The target was a DUF2267 domain-containing protein from Actinomycetes.

Target sequence: MKYDELIAQVRQTATTFETNEQAESATRTVLTELGKRLGNNEASDLAAQLPPELKDILTDNSDNSGTVDDLDDFLRRVAEHKKAGTTPEEALDHAAAVFSTLAQFVSAGELDDLKSQLPASFSQLLRAD

Starting minibinder sequence: NSEESREARKRRKEIRWLERLLRAFEKQLAKREAAGLAHTKSTKFLRALIAYIRRKIRELKAQ

A model of the two together, with the target as the first chain:
């Protein structure tokens, strides 16, 4: 899947984006915070299934810290990223759009691995019943 | 008609999803309040998130 197609899918999935640039920025922000919660091996495995433009975001943020916090803290940190003014509404809408898009782009095995690395609450971002 | 039925099913799925999120966040809020952390920046964000989700559920149910 090409980068432009991934960004277009994110924009199409969320309701709060007005431009592709906003969808791109939100995608990069959510992946930055996601990467901080992944070990180096998991970040590399996920990055291998992403467009080149997004790979370094995961691997650069994954070192050994292994941040472990609940979904609401994740969303707060997404909202607090250098892009000022993201509301709780926007943070949830953006994160849910990115996770839903990743679920379509990565293998089922990688998605299962991702779910096992994150607190169970993160599965709540996926709209699948 | 089938378009209305499809939209109603999508709306019900969205409501169920939001209700799952809401229950998870309300449980987390109760933990922070019990721990004496009701006034923190993290808890303020969580309350705003809960308020948004409750409002969204009401709006979807009113459609």
């Amino acid at each position: 899947m090409k980068y432009d197609e991934l960004i277009a899918q994110v924009r199409q999935t969320a309701t709060t984006f007005e431009t592709n640039e906003q969808a791109e920025s939100a995608t990069r922000t959510v992946l930055t915070e996601l990467g901080k919660r992944l070990g180096n091996n998991e970040a590399s495995d996920l990055a291998a299934q992403l467009p080149p433009e997004l790979k370094d975001i995961l691997t650069d943020n994954s070192d050994n810290s292994g941040t472990v916090d609940d979904l609401d803290d994740f969303l707060r940190r997404v909202a607090e990223h250098k892009k000022a003014g993201t509301t709780p509404e926007e943070a949830l809408d953006h994160a849910a759009a990115v996770f839903s898009t990743l679920a379509q782009f990565v293998s089922a095995g990688e998605l299962d691995d991702l779910k096992s690395q994150l607190p169970a609450s993160f599965s709540q971002l996926l709209r699948a019943d | 008609n089938s378009e209305e039925s499809r939209e109603a099913r999508k709306r019900r799925k969205e409501i169920r999803w939001l209700e799952r999120l809401l229950r998870a966040f309300e449980k987390q809020l109760a933990k922070r309040e019990a721990a004496g952390l009701a006034h923190t920046k993290s808890t303020k964000f969580l309350r705003a998130l809960i308020a948004y989700i409750r409002r969204k559920i009401r709006e979807l149910k009113a459609q």

All structures and binding effects described here were predicted by computation, and none was measured.

## Mutant 1: position 14

The swap p.Glu14Ala was predicted to bind far more weakly than the parent sequence, which at this stage was the starting design. Glu14, in the binder's first helix, had formed a salt bridge with the target's Arg127. Alanine cannot pair with a charge, and the mutant could not be placed reliably on the target. The bridge may have helped anchor the helix, and Glu14 was retained.

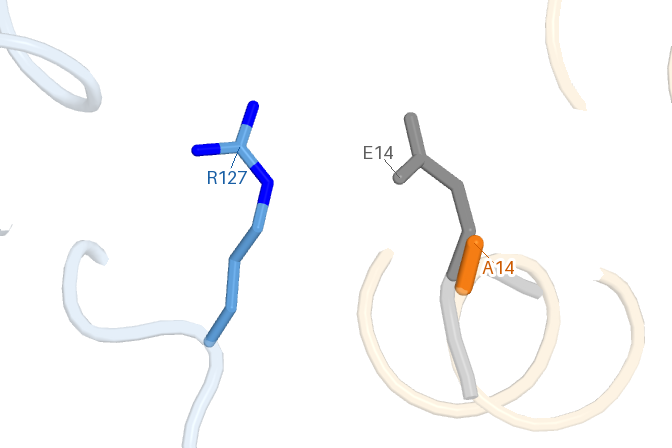
The p.Glu14Ala mutant is overlaid on the parent's pose near target Arg127, with the old side chain gray, the new one orange and target residues blue. In every panel, a dashed line is a polar contact in that particular model; a bond that most other predictions lack is treated as absent in the text.

## Mutant 2: position 49

With p.Leu49Glu, predicted binding was essentially unchanged. Leu49, in the second helix, had rested against the target's Pro88 and Leu92. The mutant docked differently, with Glu49 close to the like charges of target Asp70 and Asp72. These contacts did not explain the even result, and the swap was not adopted.

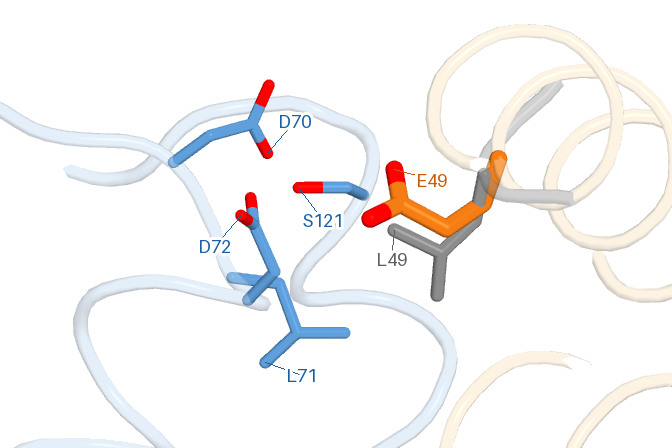
The p.Leu49Glu site is shown with target Asp70, Leu71, Asp72 and Ser121, the old binder superimposed on the new pose.

## Mutant 3: position 46

By the score, p.Leu46Pro was inferior to the parent sequence. Both side chains lay against the target's Asp72, and the binder's Arg32 gained a salt bridge to target Asp70. The cost more likely arose in the second helix itself, since proline lacks the backbone NH used in helical hydrogen bonding. The swap was discarded.

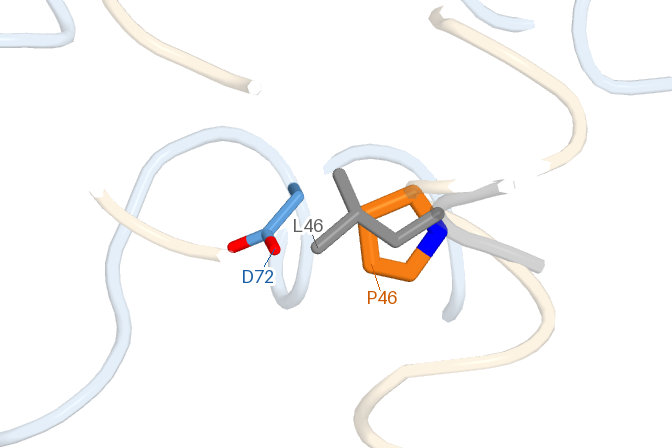
The p.Leu46Pro swap is shown beside target Asp72.

## Mutant 4: positions 21 and 49

The pair p.Leu21Val + p.Leu49Lys was predicted to bind much more weakly. Leu21 on the first helix had contacted the target's Leu92 and Gln124, while Leu49 on the second had met Pro88 and Leu92. No credible docking arrangement emerged for the mutant. Shortening one leucine and putting a charge in place of the other may have undermined the hydrophobic contact around target Leu92, although the separate effects were unknown. Both leucines stayed.

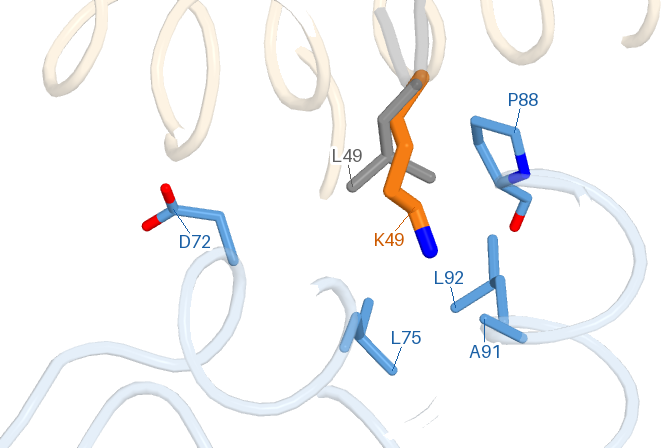
The p.Leu49Lys swap is overlaid on the parent's pose among target Asp72, Leu75, Pro88, Ala91 and Leu92.

## Mutant 5: position 32

The swap p.Arg32Lys was predicted to bind more tightly. From the first helix, lysine formed the same salt bridges as arginine, to the target's Asp72 and Asp73, while binder Lys41 lost its bridge to target Glu80. The gain was therefore not evident from the contacts, though lysine's smaller charged group may have fitted the acidic pair better. This mutant became the parent sequence.

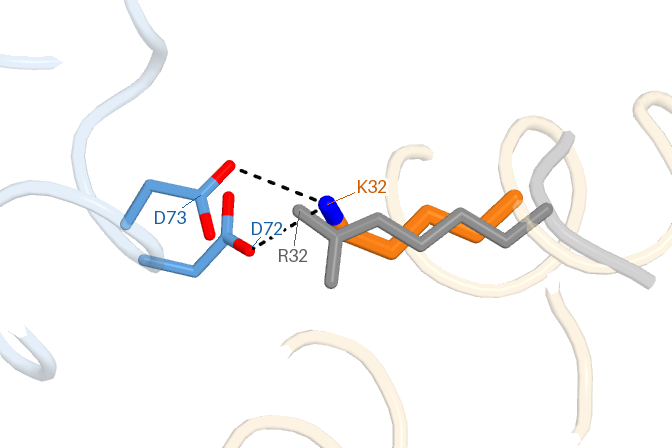
The p.Arg32Lys swap is shown facing target Asp72 and Asp73.

## Mutant 6: positions 13 and 42

Combining p.Lys13Phe + p.Ser42Arg gave a mutant far inferior by the score. In the first helix, Lys13 had only grazed the target's Asp129, whereas phenylalanine lay against it. In the second, Arg42 replaced serine's hydrogen bond to target Asp73 with a salt bridge, but also pressed against the positively charged target Arg76. Repulsion there, or a nonpolar ring beside an acid, may have outweighed both the bridge and a new hydrogen bond from binder Gln28 to target Asp70. Neither swap was kept.

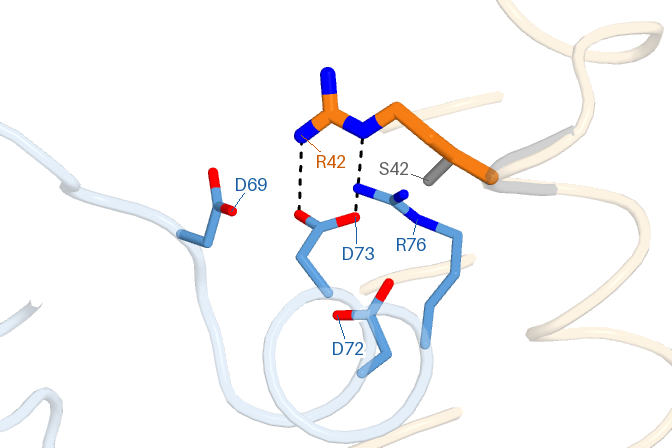
The p.Ser42Arg swap is shown among target Asp69, Asp72, Asp73 and Arg76.

## Mutant 7: positions 28 and 41

Much weaker binding was predicted for p.Gln28Trp + p.Lys41Tyr. Gln28, in the first helix, had touched the target's Asp70, and tryptophan instead reached Leu71, Asp72 and Ser121. In the second helix, Tyr41 leaned on target Arg76, which lysine had scarcely reached. Binder Ala48 and Leu49 gained packing, but Phe25 lost contact with target Asp72 and Ser42 lost its hydrogen bond to target Asp73. One or both bulky rings may have disturbed the fit along this acidic stretch, and the parent sequence stood.

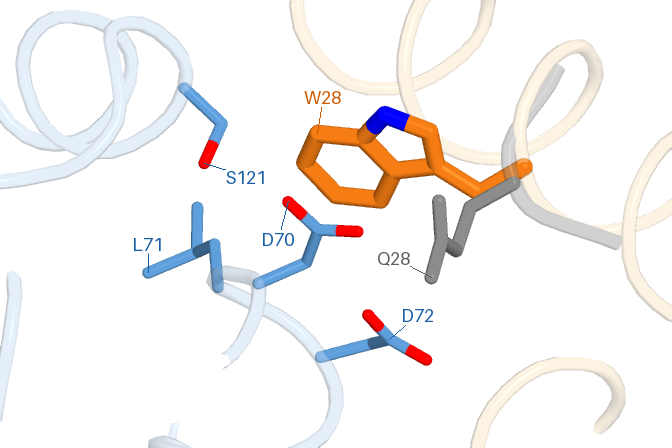
The p.Gln28Trp swap is shown with target Asp70, Leu71, Asp72 and Ser121.

## Mutant 8: position 46

The p.Leu46Thr mutant was superior by the score. Threonine kept leucine's packing against the target's Asp72 and added a hydrogen bond to it. A hydroxyl plausibly suited this acidic residue better than the hydrocarbon side chains of leucine or proline. Elsewhere, binder Phe25 reached target Leu75, Gln28 reached Asp72 and Lys41 regained its bridge to Glu80, although Leu49 lost touch with target Leu92. Thr46 joined Lys32 in the parent sequence.

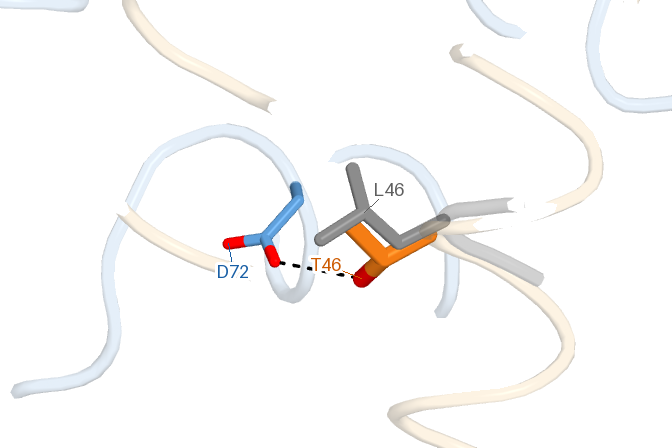
The p.Leu46Thr swap is shown next to target Asp72.

## Mutant 9: positions 20 and 53

Together, p.Arg20Lys + p.Ile53Trp were predicted to weaken binding. In the first helix, Lys20 still lay against the target's Gln124 but lacked arginine's hydrogen bond to it. In the second, Trp53 met target Leu92, as isoleucine had. Despite some new contacts nearby, binder Trp17 lost target Ala96, Leu21 lost Leu92 and Lys41 lost its bridge to Glu80. The missing hydrogen bond or crowding by the larger ring could have been responsible, and both swaps were dropped.

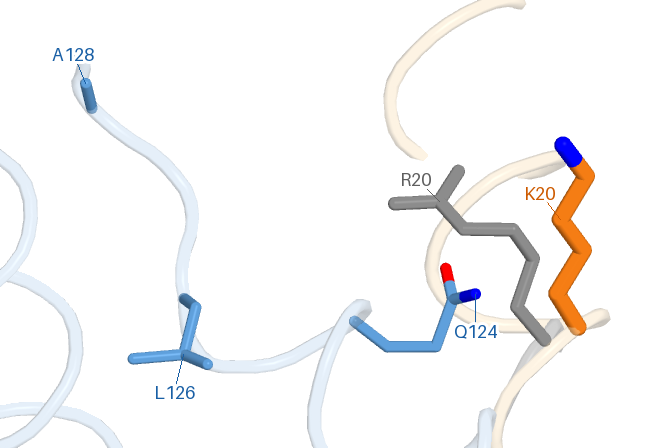
The p.Arg20Lys swap is shown near target Gln124, Leu126 and Ala128.

## Mutant 10: positions 21 and 25

The double swap p.Leu21Ile + p.Phe25Leu, both in the first helix, was inferior by the score. Ile21 kept the target's Gln124 but no longer reached Leu92, and Leu25 kept Asp72 but lost Leu71 and Leu75. The salt bridges from binder Glu14 and Lys41 also disappeared. Binder Leu49 shifted from target Asp72 to Leu92, and Gln28 gained a hydrogen bond to Asp72, apparently without making up for the poorer coverage of the target's leucines. Leu21 and Phe25 remained.

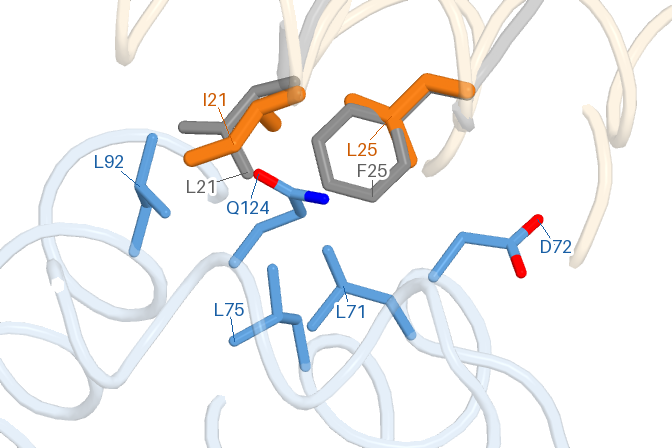
The p.Leu21Ile + p.Phe25Leu swaps are shown with target Leu71, Asp72, Leu75, Leu92 and Gln124.

## Mutant 11: position 24

The swap p.Ala24Thr left predicted binding about level with the parent sequence. Ala24, in the first helix, had made only marginal contact with the target's Ser121, while threonine formed a hydrogen bond to Gln124. That bond may have merely replaced one with water, and the swap was not carried forward.

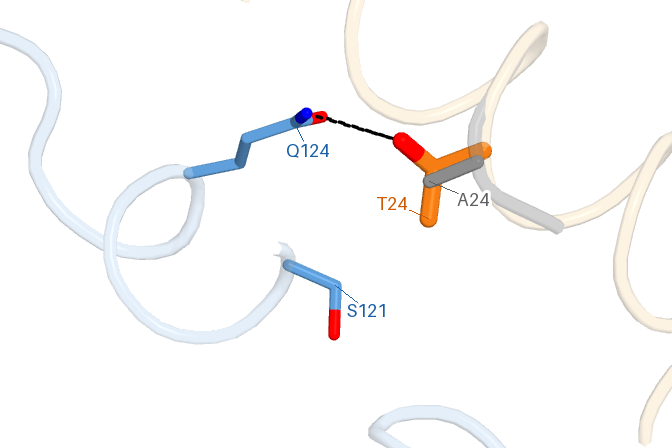
The p.Ala24Thr swap is shown beside target Ser121 and Gln124.

## Mutant 12: position 32

The reversion p.Lys32Arg was predicted to bind far more weakly. Arginine again bridged to the target's Asp72 and Asp73, but binder Ser42 lost its hydrogen bond to Asp73 and Lys41 its bridge to target Glu80. The larger charged group may have unsettled the neighboring polar contacts, though the size of the loss was hard to explain. Lysine, now favored in both backgrounds, was retained.

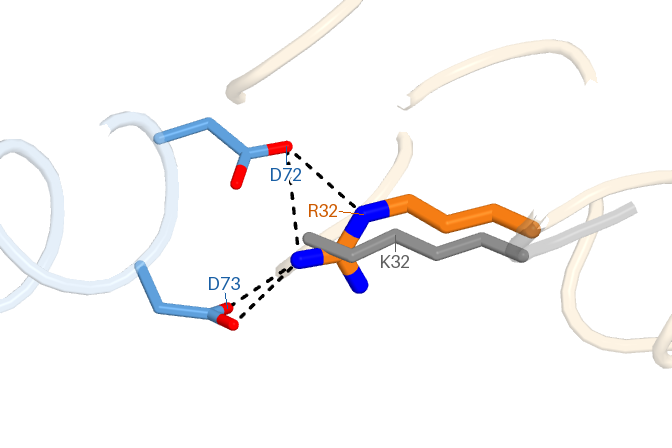
The p.Lys32Arg swap is shown opposite target Asp72 and Asp73.

## Mutant 13: positions 28 and 52

Tighter binding was predicted for p.Gln28Met + p.Tyr52Met. Met28 kept glutamine's contacts with the target's Asp70 and Asp72 and added Leu71. In the second helix, Met52 kept tyrosine's contacts with target Glu89 and Leu92 and added Pro88. Binder Lys56 gained a salt bridge to Glu89, while Arg20 and Ala48 lost some packing. Slender, flexible methionines may have reached nonpolar surface without the bulk of a ring, but neither could be credited alone. Both entered the parent sequence.

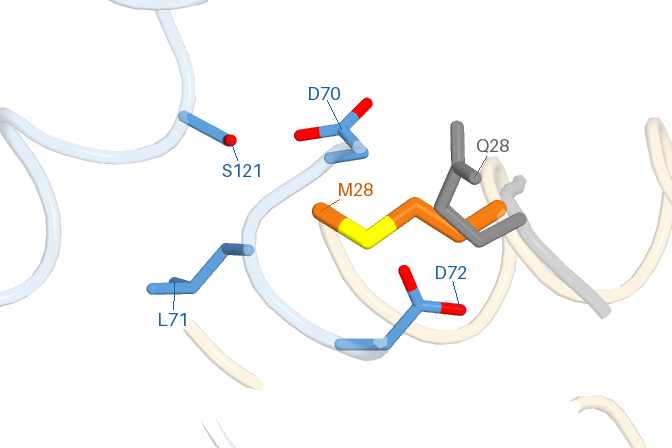
The p.Gln28Met swap is shown against target Asp70, Leu71, Asp72 and Ser121.

## Mutant 14: position 20

Reversing a charge with p.Arg20Glu made the design inferior by the score. Arginine had donated a hydrogen bond to the target's Gln124, which the shorter glutamate hardly touched. As with the earlier lysine, the replacement may have lacked arginine's reach and bonding geometry. Arg20 was kept.

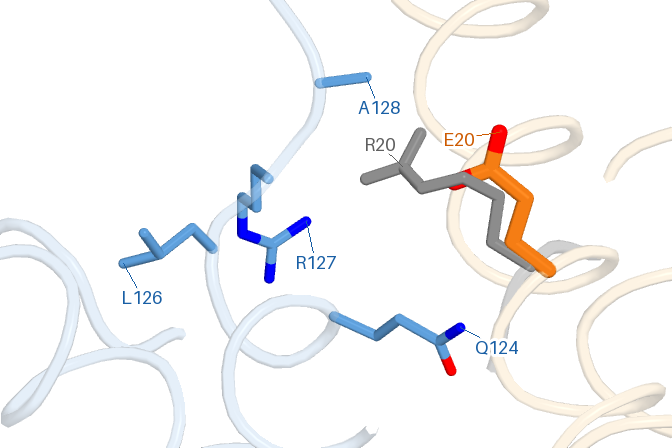
The p.Arg20Glu swap is shown near target Gln124, Leu126, Arg127 and Ala128.

## Mutant 15: position 45

For p.Phe45Leu, the prediction was much weaker binding. From the second helix, Phe45 had spanned the target's Leu75, Arg76, Ala79 and Pro88. Leucine retained only Arg76 and Pro88, and binder Met52 also lost contact with Pro88. The smaller side chain probably left this largely nonpolar patch underfilled, and the swap was rejected.

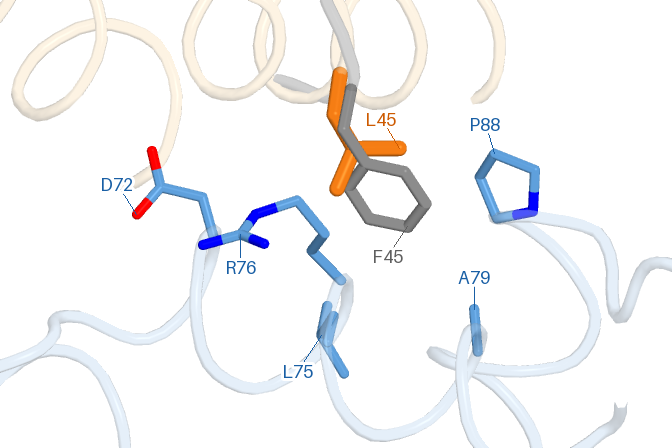
The p.Phe45Leu swap is shown among target Asp72, Leu75, Arg76, Ala79 and Pro88.

## Mutant 16: position 17

The p.Trp17Ile mutant was roughly equivalent to the parent sequence by the score. Trp17, in the first helix, had lain against the target's Ala96 and Arg127 and hydrogen-bonded to the backbone of Gln124. Isoleucine kept only Arg127. Binder Arg20 traded its hydrogen bond to Gln124 for packing, and Lys13 approached the like charge of target Arg127. The contacts did not show why these losses were tolerated, and the swap was not taken up.

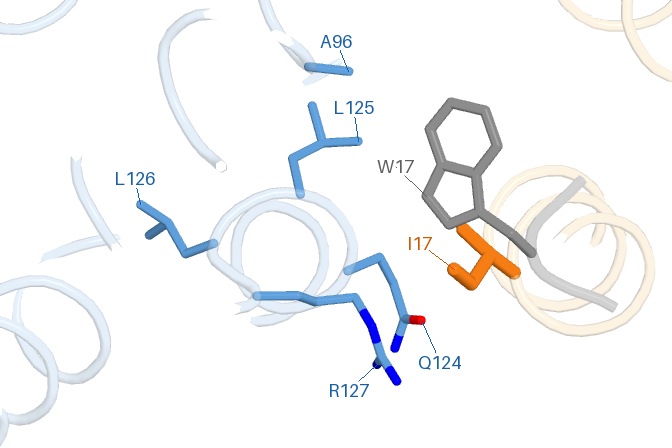
The p.Trp17Ile swap is shown with target Ala96, Gln124, Leu125, Leu126 and Arg127.

## The resulting design and the target's preferences

The best design was mutant 13, carrying p.Gln28Met + p.Arg32Lys + p.Leu46Thr + p.Tyr52Met. It had a confidently modelled interface and was predicted to bind far more tightly than the starting design.

Final sequence: NSEESREARKRRKEIRWLERLLRAFEKMLAKKEAAGLAHTKSTKFTRALIAMIRRKIRELKAQ

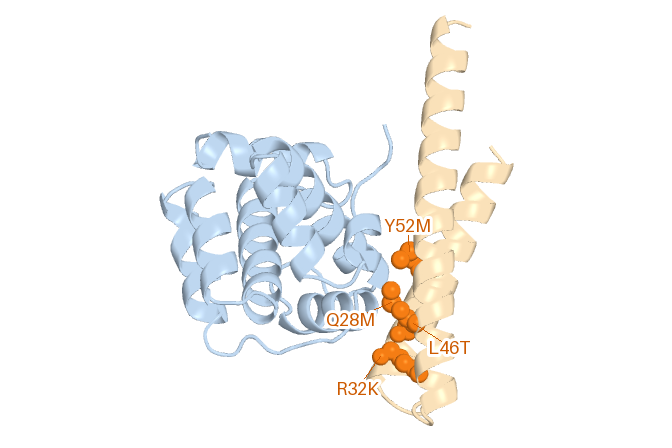
The final complex is shown with the target pale blue, the binder pale orange and side chains that differ from the start as orange spheres.

The predictions favored hydrophobic coverage of the target's Leu71, Leu75, Ala79, Pro88 and Leu92. Binder Phe45 had the clearest individual support, with Leu21, Phe25, Leu49 and Ile53 completing the surface. Methionines at binder positions 28 and 52 were favored as a pair.

At the target's Asp72 and Asp73, the predictions favored lysine over arginine at binder position 32 and a hydrogen-bonding threonine at 46, alongside Ser42. Near the target's C terminus, they favored an acid at binder position 14 facing Arg127 and arginine at 20 facing Gln124, although the latter's hydrogen bond was not always needed. Binder positions 17 and 24 tolerated the alternatives tried.

The predictions argued against removing the binder's charge at 14, reversing it at 20, shrinking Phe45 or placing proline at 46. Evidence from paired swaps also cautioned against trimming the hydrophobic side chains at 21 and 25, adding bulky rings at 13, 28, 41 or 53, and putting arginine at 42 beside the target's Arg76. A charge at binder position 49 appeared risky, since both mutants carrying one lost the original pose.